# Nanobody substitutions against an archaeal HMG-CoA reductase

Target, hydroxymethylglutaryl-CoA reductase from Candidatus Bathyarchaeota archaeon (possibly a single domain): MASYYLPYVKGSMENVDLDEDGVKETLVLKFQNRVGSGTASVDLKVFVDGVDYTEKSSIKIADGEPKPLKPNMYVTSYYGDEIAILINHGGEVKPGKHKVTLKISVNWETYETTIEDEVK

Starting binder, a 122-residue nanobody (VHH): EVQLVESGGGLVQPGGSLRLSCAASGFVSRIAIVGWFRQAPGQEREFVALIIISSGSTDYEDSAKGRFTISRDNAKNTVYLQMNSLKPEDTGVYFCAAKVLIPGTDYTTDYWGQGTQVTVSS

The two are predicted to dock like this:
Amino acid sequence: MASYYLPYVKGSMENVDLDEDGVKETLVLKFQNRVGSGTASVDLKVFVDGVDYTEKSSIKIADGEPKPLKPNMYVTSYYGDEIAILINHGGEVKPGKHKVTLKISVNWETYETTIEDEVK
Amino acid sequence: EVQLVESGGGLVQPGGSLRLSCAASGFVSRIAIVGWFRQAPGQEREFVALIIISSGSTDYEDSAKGRFTISRDNAKNTVYLQMNSLKPEDTGVYFCAAKVLIPGTDYTTDYWGQGTQVTVSS
Repeated sequence: MASYYLPYVKGSMENVDLDEDGVKETLVLKFQNRVGSGTASVDLKVFVDGVDYTEKSSIKIADGEPKPLKPNMYVTSYYGDEIAILINHGGEVKPGKHKVTLKISVNWETYETTIEDEVK
Repeated sequence: EVQLVESGGGLVQPGGSLRLSCAASGFVSRIAIVGWFRQAPGQEREFVALIIISSGSTDYEDSAKGRFTISRDNAKNTVYLQMNSLKPEDTGVYFCAAKVLIPGTDYTTDYWGQGTQVTVSS
């Protein structure tokens, strides 16, 4: 249900070295906003292979600054915006096939999606 | 701070109508979203309807569509829930809730009213 309104960008799962310490500690995955343009109150929970990484995760909307996930984030997005989820796993998520589950609440309306892709 | 006070509940026969009011006071200019929830005896509180204050956009849970209408009067800082074609399954305590912007941040916090009883029985 949620996946066709917030389609995942297939092949976008990638480990990156954001703090430039030589370890690719952050998993990035990308979506496109097909819901619409506007402002919403959002709660997001993030799981990788069943492990809760929410407190180590951030959301980046279009060209905006990444923001740590916290309850009741008040965010603005336009139709077609790229939305990135950044998961600071510290090296625990190795290259290969993984499942990422998002539990999403938008203005008190909730849904869940699970994405399986190859992490590079 | 925001305070929410519901009114308009009561006893009504199936097929009847009620209009609930949610009057807001305090820092009302920071109210972003207002919603109605209901809690039936022995059940969890469930979403009924919401309105986004800046745009007037609305959304409803499935059983409310076509029967309930949420609306606003920004001059009175009041949100209404018009409930038509009421069914016994609509019985419960109805709560008003608001998502209010926390000054200087990109976050909201929730405020809740005390609830108003709606009873639909023959």

The site combines strand and loop residues around two target aromatics, Y74 and W108. Binder A32, L101 and T108 lie against Y74, while binder I33, F37, A97 and K99 gather around W108. In the binder's CDR3 loop, D106 and T108 pair backbone to backbone with target Y74 and N72, respectively. Target K67 and K70 add positive charge nearby.

All structures and outcomes here come from a prediction model, and real binding may differ. Residues are numbered sequentially along each chain, not by an antibody scheme. Each trial is compared with the parent, the best design up to that point.

## Trial 1: S57->I

The CDR2 substitution S57->I is predicted to be harmless, ranking about level with the parent. Neither the small polar serine nor the larger, hydrophobic isoleucine keeps a steady contact with the target, so no clear interaction is gained or lost. The starting design remains the parent.

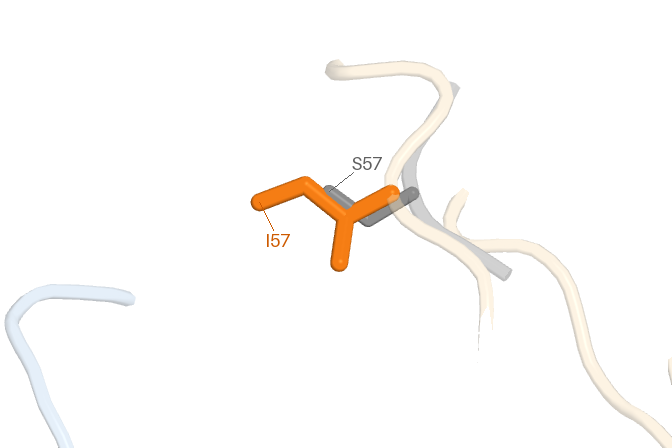
Binder S57->I, with the old side chain gray and the new one orange; target residues are blue in close-ups, but none is near enough to draw here. Only one of the repeated predictions is pictured each time, with dashes for its possible hydrogen bonds; the discussion ignores those that don't recur across predictions.

## Trial 2: Y107->I

Y107->I in CDR3 is predicted to be tolerated, with no clear change in rank. The tyrosine rests against target K70 and M73, and isoleucine does the same. A branched aliphatic side chain apparently covers this surface about as well as an aromatic ring, which suggests that the ring and its hydroxyl are dispensable. The substitution is not kept.

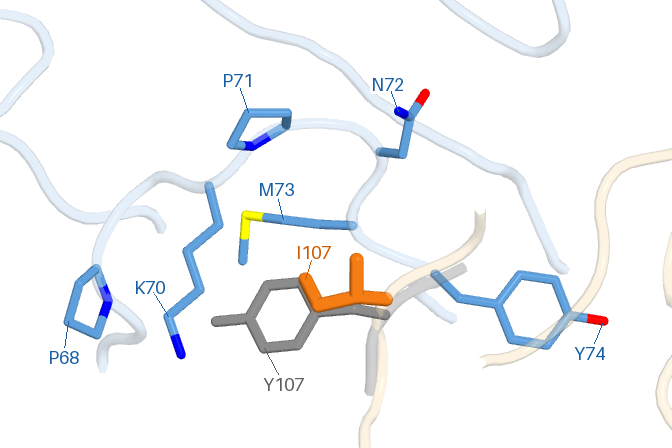
Binder Y107->I beside target P68, K70, P71, N72, M73 and Y74.

## Trial 3: A97->Y and D106->W

Together, A97->Y and D106->W rank far worse. In the parent, binder A97 sits against target W108, and binder D106 forms a salt bridge with target K67 alongside its backbone hydrogen bond to target Y74. The variant cannot be placed reliably, so its contacts are unknown. Tyrosine may crowd W108, and tryptophan replaces a complementary charge with bulk, but their effects cannot be separated. Both are discarded.

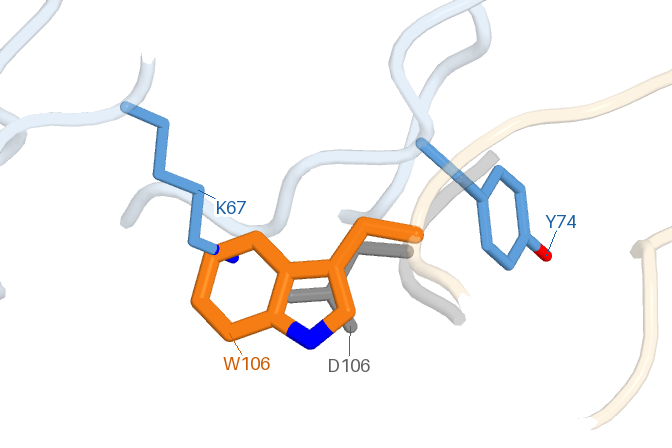
Binder D106->W laid onto the parent's pose, with target K67 and Y74.

## Trial 4: G35->P and D106->E

The pair G35->P and D106->E is predicted to be severely damaging. Binder G35, in CDR1, only grazes target W108, and the variant has no dependable binding pose. Proline restricts the backbone and removes an amide hydrogen, which could disturb the nanobody's fold. Glutamate keeps the charge that suits target K67 but carries it farther out. Either change could be responsible, and the parent stays.

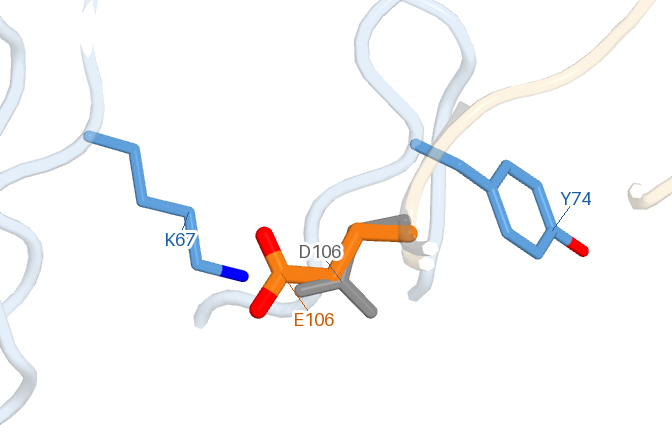
Binder D106->E superimposed on the parent's pose, near target K67 and Y74.

## Trial 5: L101->G

L101->G alone ranks far worse. This CDR3 leucine lies against target Y74, and with glycine the model no longer settles on a convincing complex. Losing the side chain probably strips hydrophobic cover from the tyrosine and may also loosen the loop. Because nothing else changes, the loss can be assigned to this position, and leucine is retained.

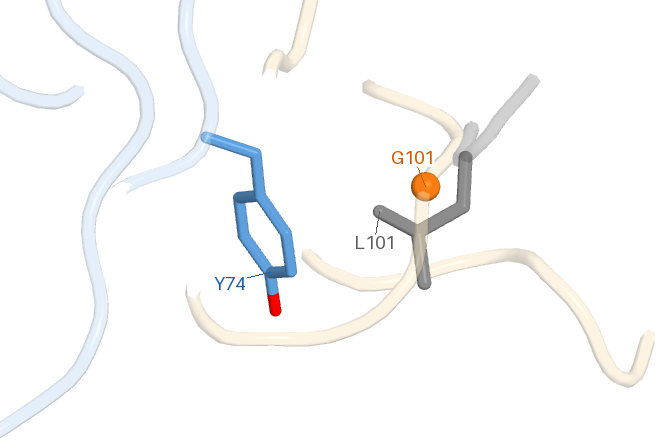
Binder L101->G laid onto the parent's pose, next to target Y74.

## Trial 6: G35->A and T108->R

Combining G35->A with T108->R is predicted to be very harmful. Binder T108 hydrogen-bonds to target S41 and N72 and touches target Y74, whereas the variant's placement is too uncertain to read contacts from. A long, charged arginine may not fit where threonine does. Alanine at binder position 35 also adds a methyl near target W108, so the cause remains open. Neither is carried forward.

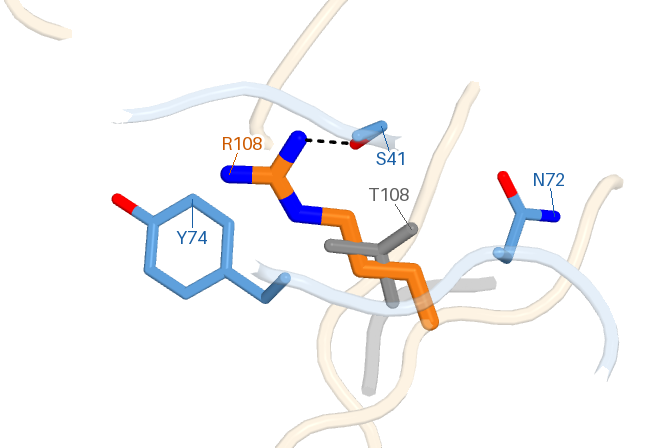
Binder T108->R with target S41, N72 and Y74.

## Trial 7: Y107->Q

With Y107->Q, the design ranks better. Glutamine stays against target K70, gives up the tyrosine's contact with target M73, and gains a hydrogen bond to the backbone of target P71. Its methylene groups can lie along the lysine while its amide can donate to a carbonyl. That polar contact plausibly explains why glutamine helps where isoleucine makes no difference. This variant becomes the parent.

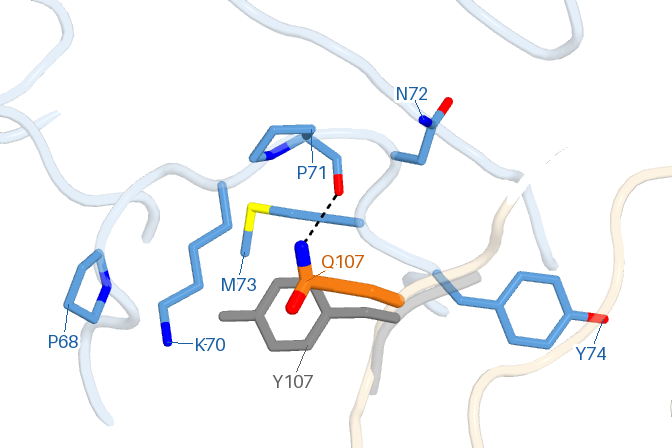
Binder Y107->Q beside target P68, K70, P71, N72, M73 and Y74.

## Trial 8: A98->I and Q107->M

A98->I with Q107->M ranks far worse than the new parent. Methionine still meets target K70 but lacks the hydrogen bond to target P71. Binder position 98 only brushes target W108 with either side chain, yet binder L50 loses its contact with that tryptophan. The missing hydrogen bond, a shift caused by the bulkier isoleucine, or both could account for the drop. The parent keeps A98 and Q107.

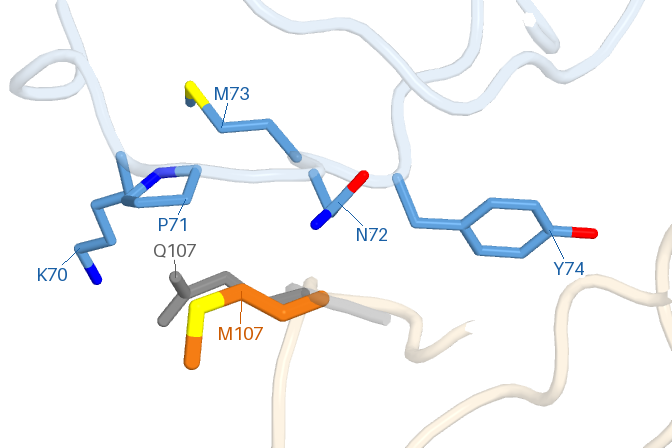
Binder Q107->M with target K70, P71, N72, M73 and Y74.

## Trial 9: K99->Y

The single substitution K99->Y is predicted to be highly damaging. This CDR3 lysine fits among target S41, N107 and W108 and hydrogen-bonds to target N72. With tyrosine, no trustworthy arrangement of the two proteins emerges. A broad, rigid ring probably cannot follow the path of a slender, flexible chain or stand in for its amino group. Lysine stays.

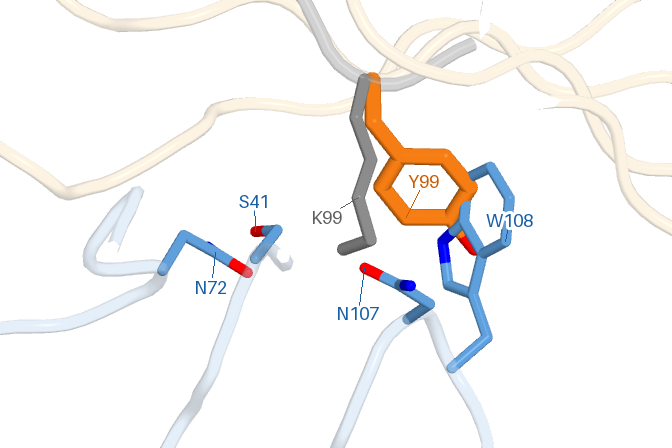
Binder K99->Y overlaid on the parent's pose, among target S41, N72, N107 and W108.

## Trial 10: I33->A and D106->N

The variant carrying I33->A and D106->N ranks far worse. In the parent, binder I33 presses on target W108 and binder D106 pairs with target K67; the variant cannot be docked with confidence. Alanine would offer the tryptophan much less hydrophobic surface, and asparagine keeps aspartate's shape without its charge. Both losses are plausible causes, and both substitutions are dropped.

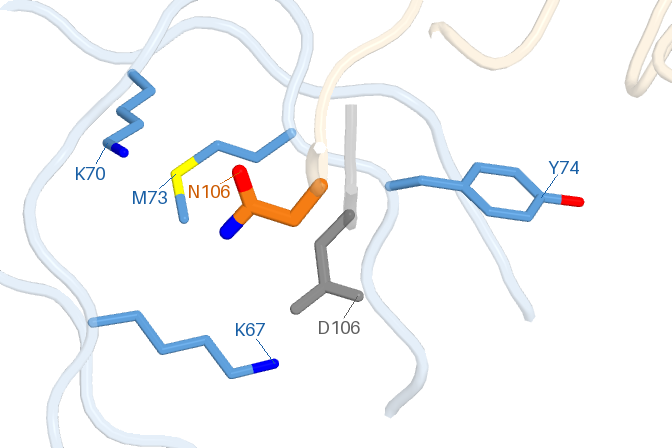
Binder D106->N laid onto the parent's pose, with target K67, K70, M73 and Y74.

## Trial 11: S57->I

S57->I, now made on the parent containing Q107, is predicted to be advantageous. Again neither side chain holds a lasting target contact, and elsewhere binder L50 loses touch with target N107. The contacts do not explain the gain. The same substitution is neutral in trial 1, so its effect may depend on the surrounding sequence or reflect variation between predictions. I57 joins Q107 in the parent.

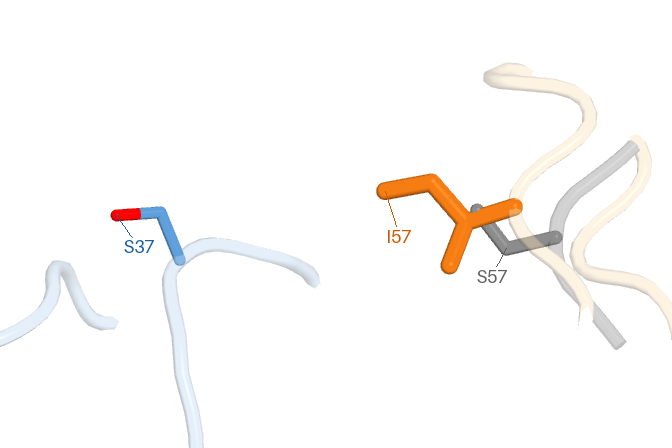
Binder S57->I with target S37.

## Trial 12: D106->V

D106->V ranks worse. The backbone hydrogen bond to target Y74 survives, as it needs no particular side chain. The salt bridge to target K67 is not evident in this parent's model, so no lost contact accounts for the result. Aspartate may simply suit the neighbourhood of the target's lysines better than a hydrophobic valine, and it is retained.

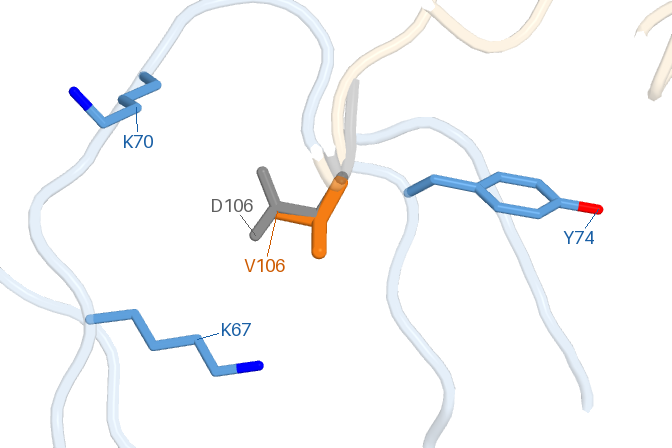
Binder D106->V near target K67, K70 and Y74.

## Trial 13: A32->V and T108->V

Making A32->V and T108->V together is predicted to be helpful. Binder V32 meets target Y74 as alanine does, with more hydrophobic surface to offer. Binder V108 has a methyl in place of threonine's hydroxyl and loses the hydrogen bond to target S41. It keeps the Y74 contact and the backbone pairing with target N72, and now also nestles against N72.

Elsewhere, binder L50 regains target N107, while binder D110 stops packing against target W108. A snugger nonpolar fit around Y74 is a reasonable explanation, though neither valine can be credited alone. Both enter the parent.

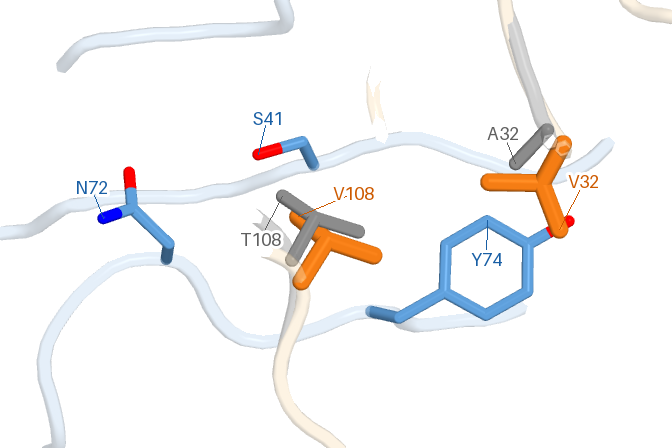
Binder T108->V and A32->V with target S41, N72 and Y74.

## Trial 14: L50->I and L101->Y

L50->I plus L101->Y ranks worse. Binder position 50, in CDR2, still contacts target N107 and W108, and binder position 101 still contacts target Y74. Binder K99 even gains a hydrogen bond to target S41, and binder D110 rests against W108 again. These contacts do not explain the decline, although altered branching or a larger ring might fit less well. Both leucines stay.

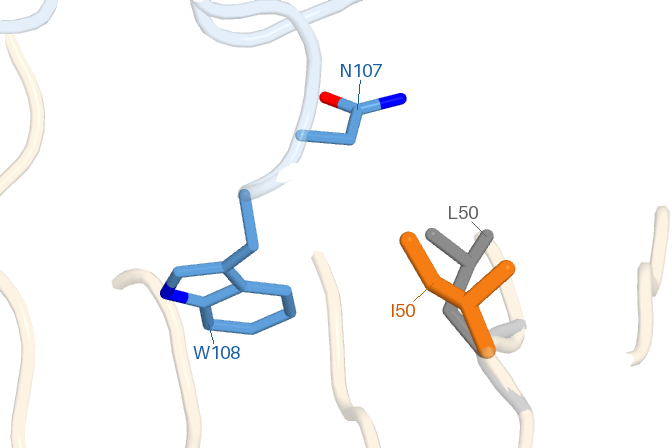
Binder L50->I beside target N107 and W108.

## Trial 15: K99->S and D106->Y

K99->S combined with D106->Y is predicted to be strongly harmful. In this parent, binder K99 lies against target S41, N107 and W108 and hydrogen-bonds to the N107 backbone, while binder D106 forms a salt bridge with target K67. The variant yields no credible pose. Serine is probably too short to replace lysine, and tyrosine lacks aspartate's charge, but their shares of the loss are unknown. The parent is unchanged.

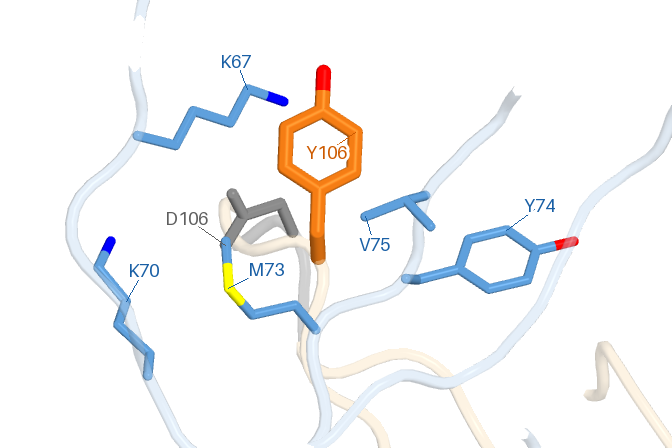
Binder D106->Y laid onto the parent's pose, with target K67, K70, M73, Y74 and V75.

## The final design

The best design comes from trial 13 and carries A32->V, S57->I, Y107->Q and T108->V. It ranks far better than the start, and its interface is predicted with moderate confidence.

Final sequence: EVQLVESGGGLVQPGGSLRLSCAASGFVSRIVIVGWFRQAPGQEREFVALIIISSGITDYEDSAKGRFTISRDNAKNTVYLQMNSLKPEDTGVYFCAAKVLIPGTDQVTDYWGQGTQVTVSS

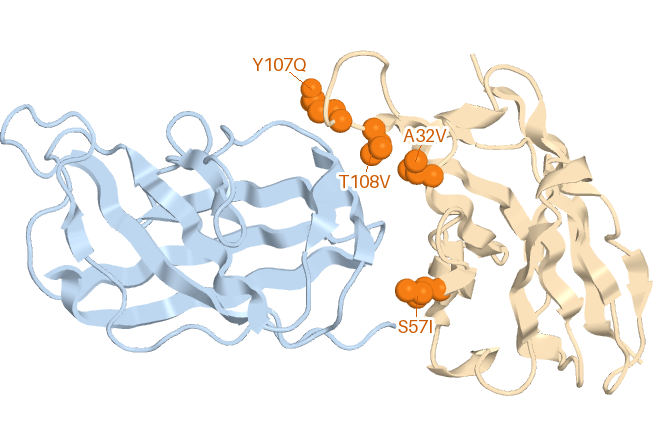
The whole final complex, with the target pale blue, the binder pale orange and side chains that differ from the start as orange spheres.

## What this target wants from a binder

The predictions favor hydrophobic cover for both target aromatics. Binder V32, L101 and V108 supply aliphatic surface to Y74, while binder I33, F37, L50 and A97 surround W108 and binder D110 hydrogen-bonds to it. Single substitutions point most clearly to the importance of binder L101 and the long, flexible K99.

Along CDR3, the models favor backbone pairing with target N72 and Y74, aspartate at binder position 106 near target K67, a glutamine at 107 that reaches the backbone of target P71, and a compact branched residue at 108. Isoleucine at binder position 57 is favored in one background, for no evident structural reason.

In the binder, the predictions argue against glycine at 101, tyrosine at 99 and valine at 106. Bulk at 97 or 98, arginine at 108, a smaller residue at 33 and replacement of G35 also warrant caution, though each appears only alongside another substitution.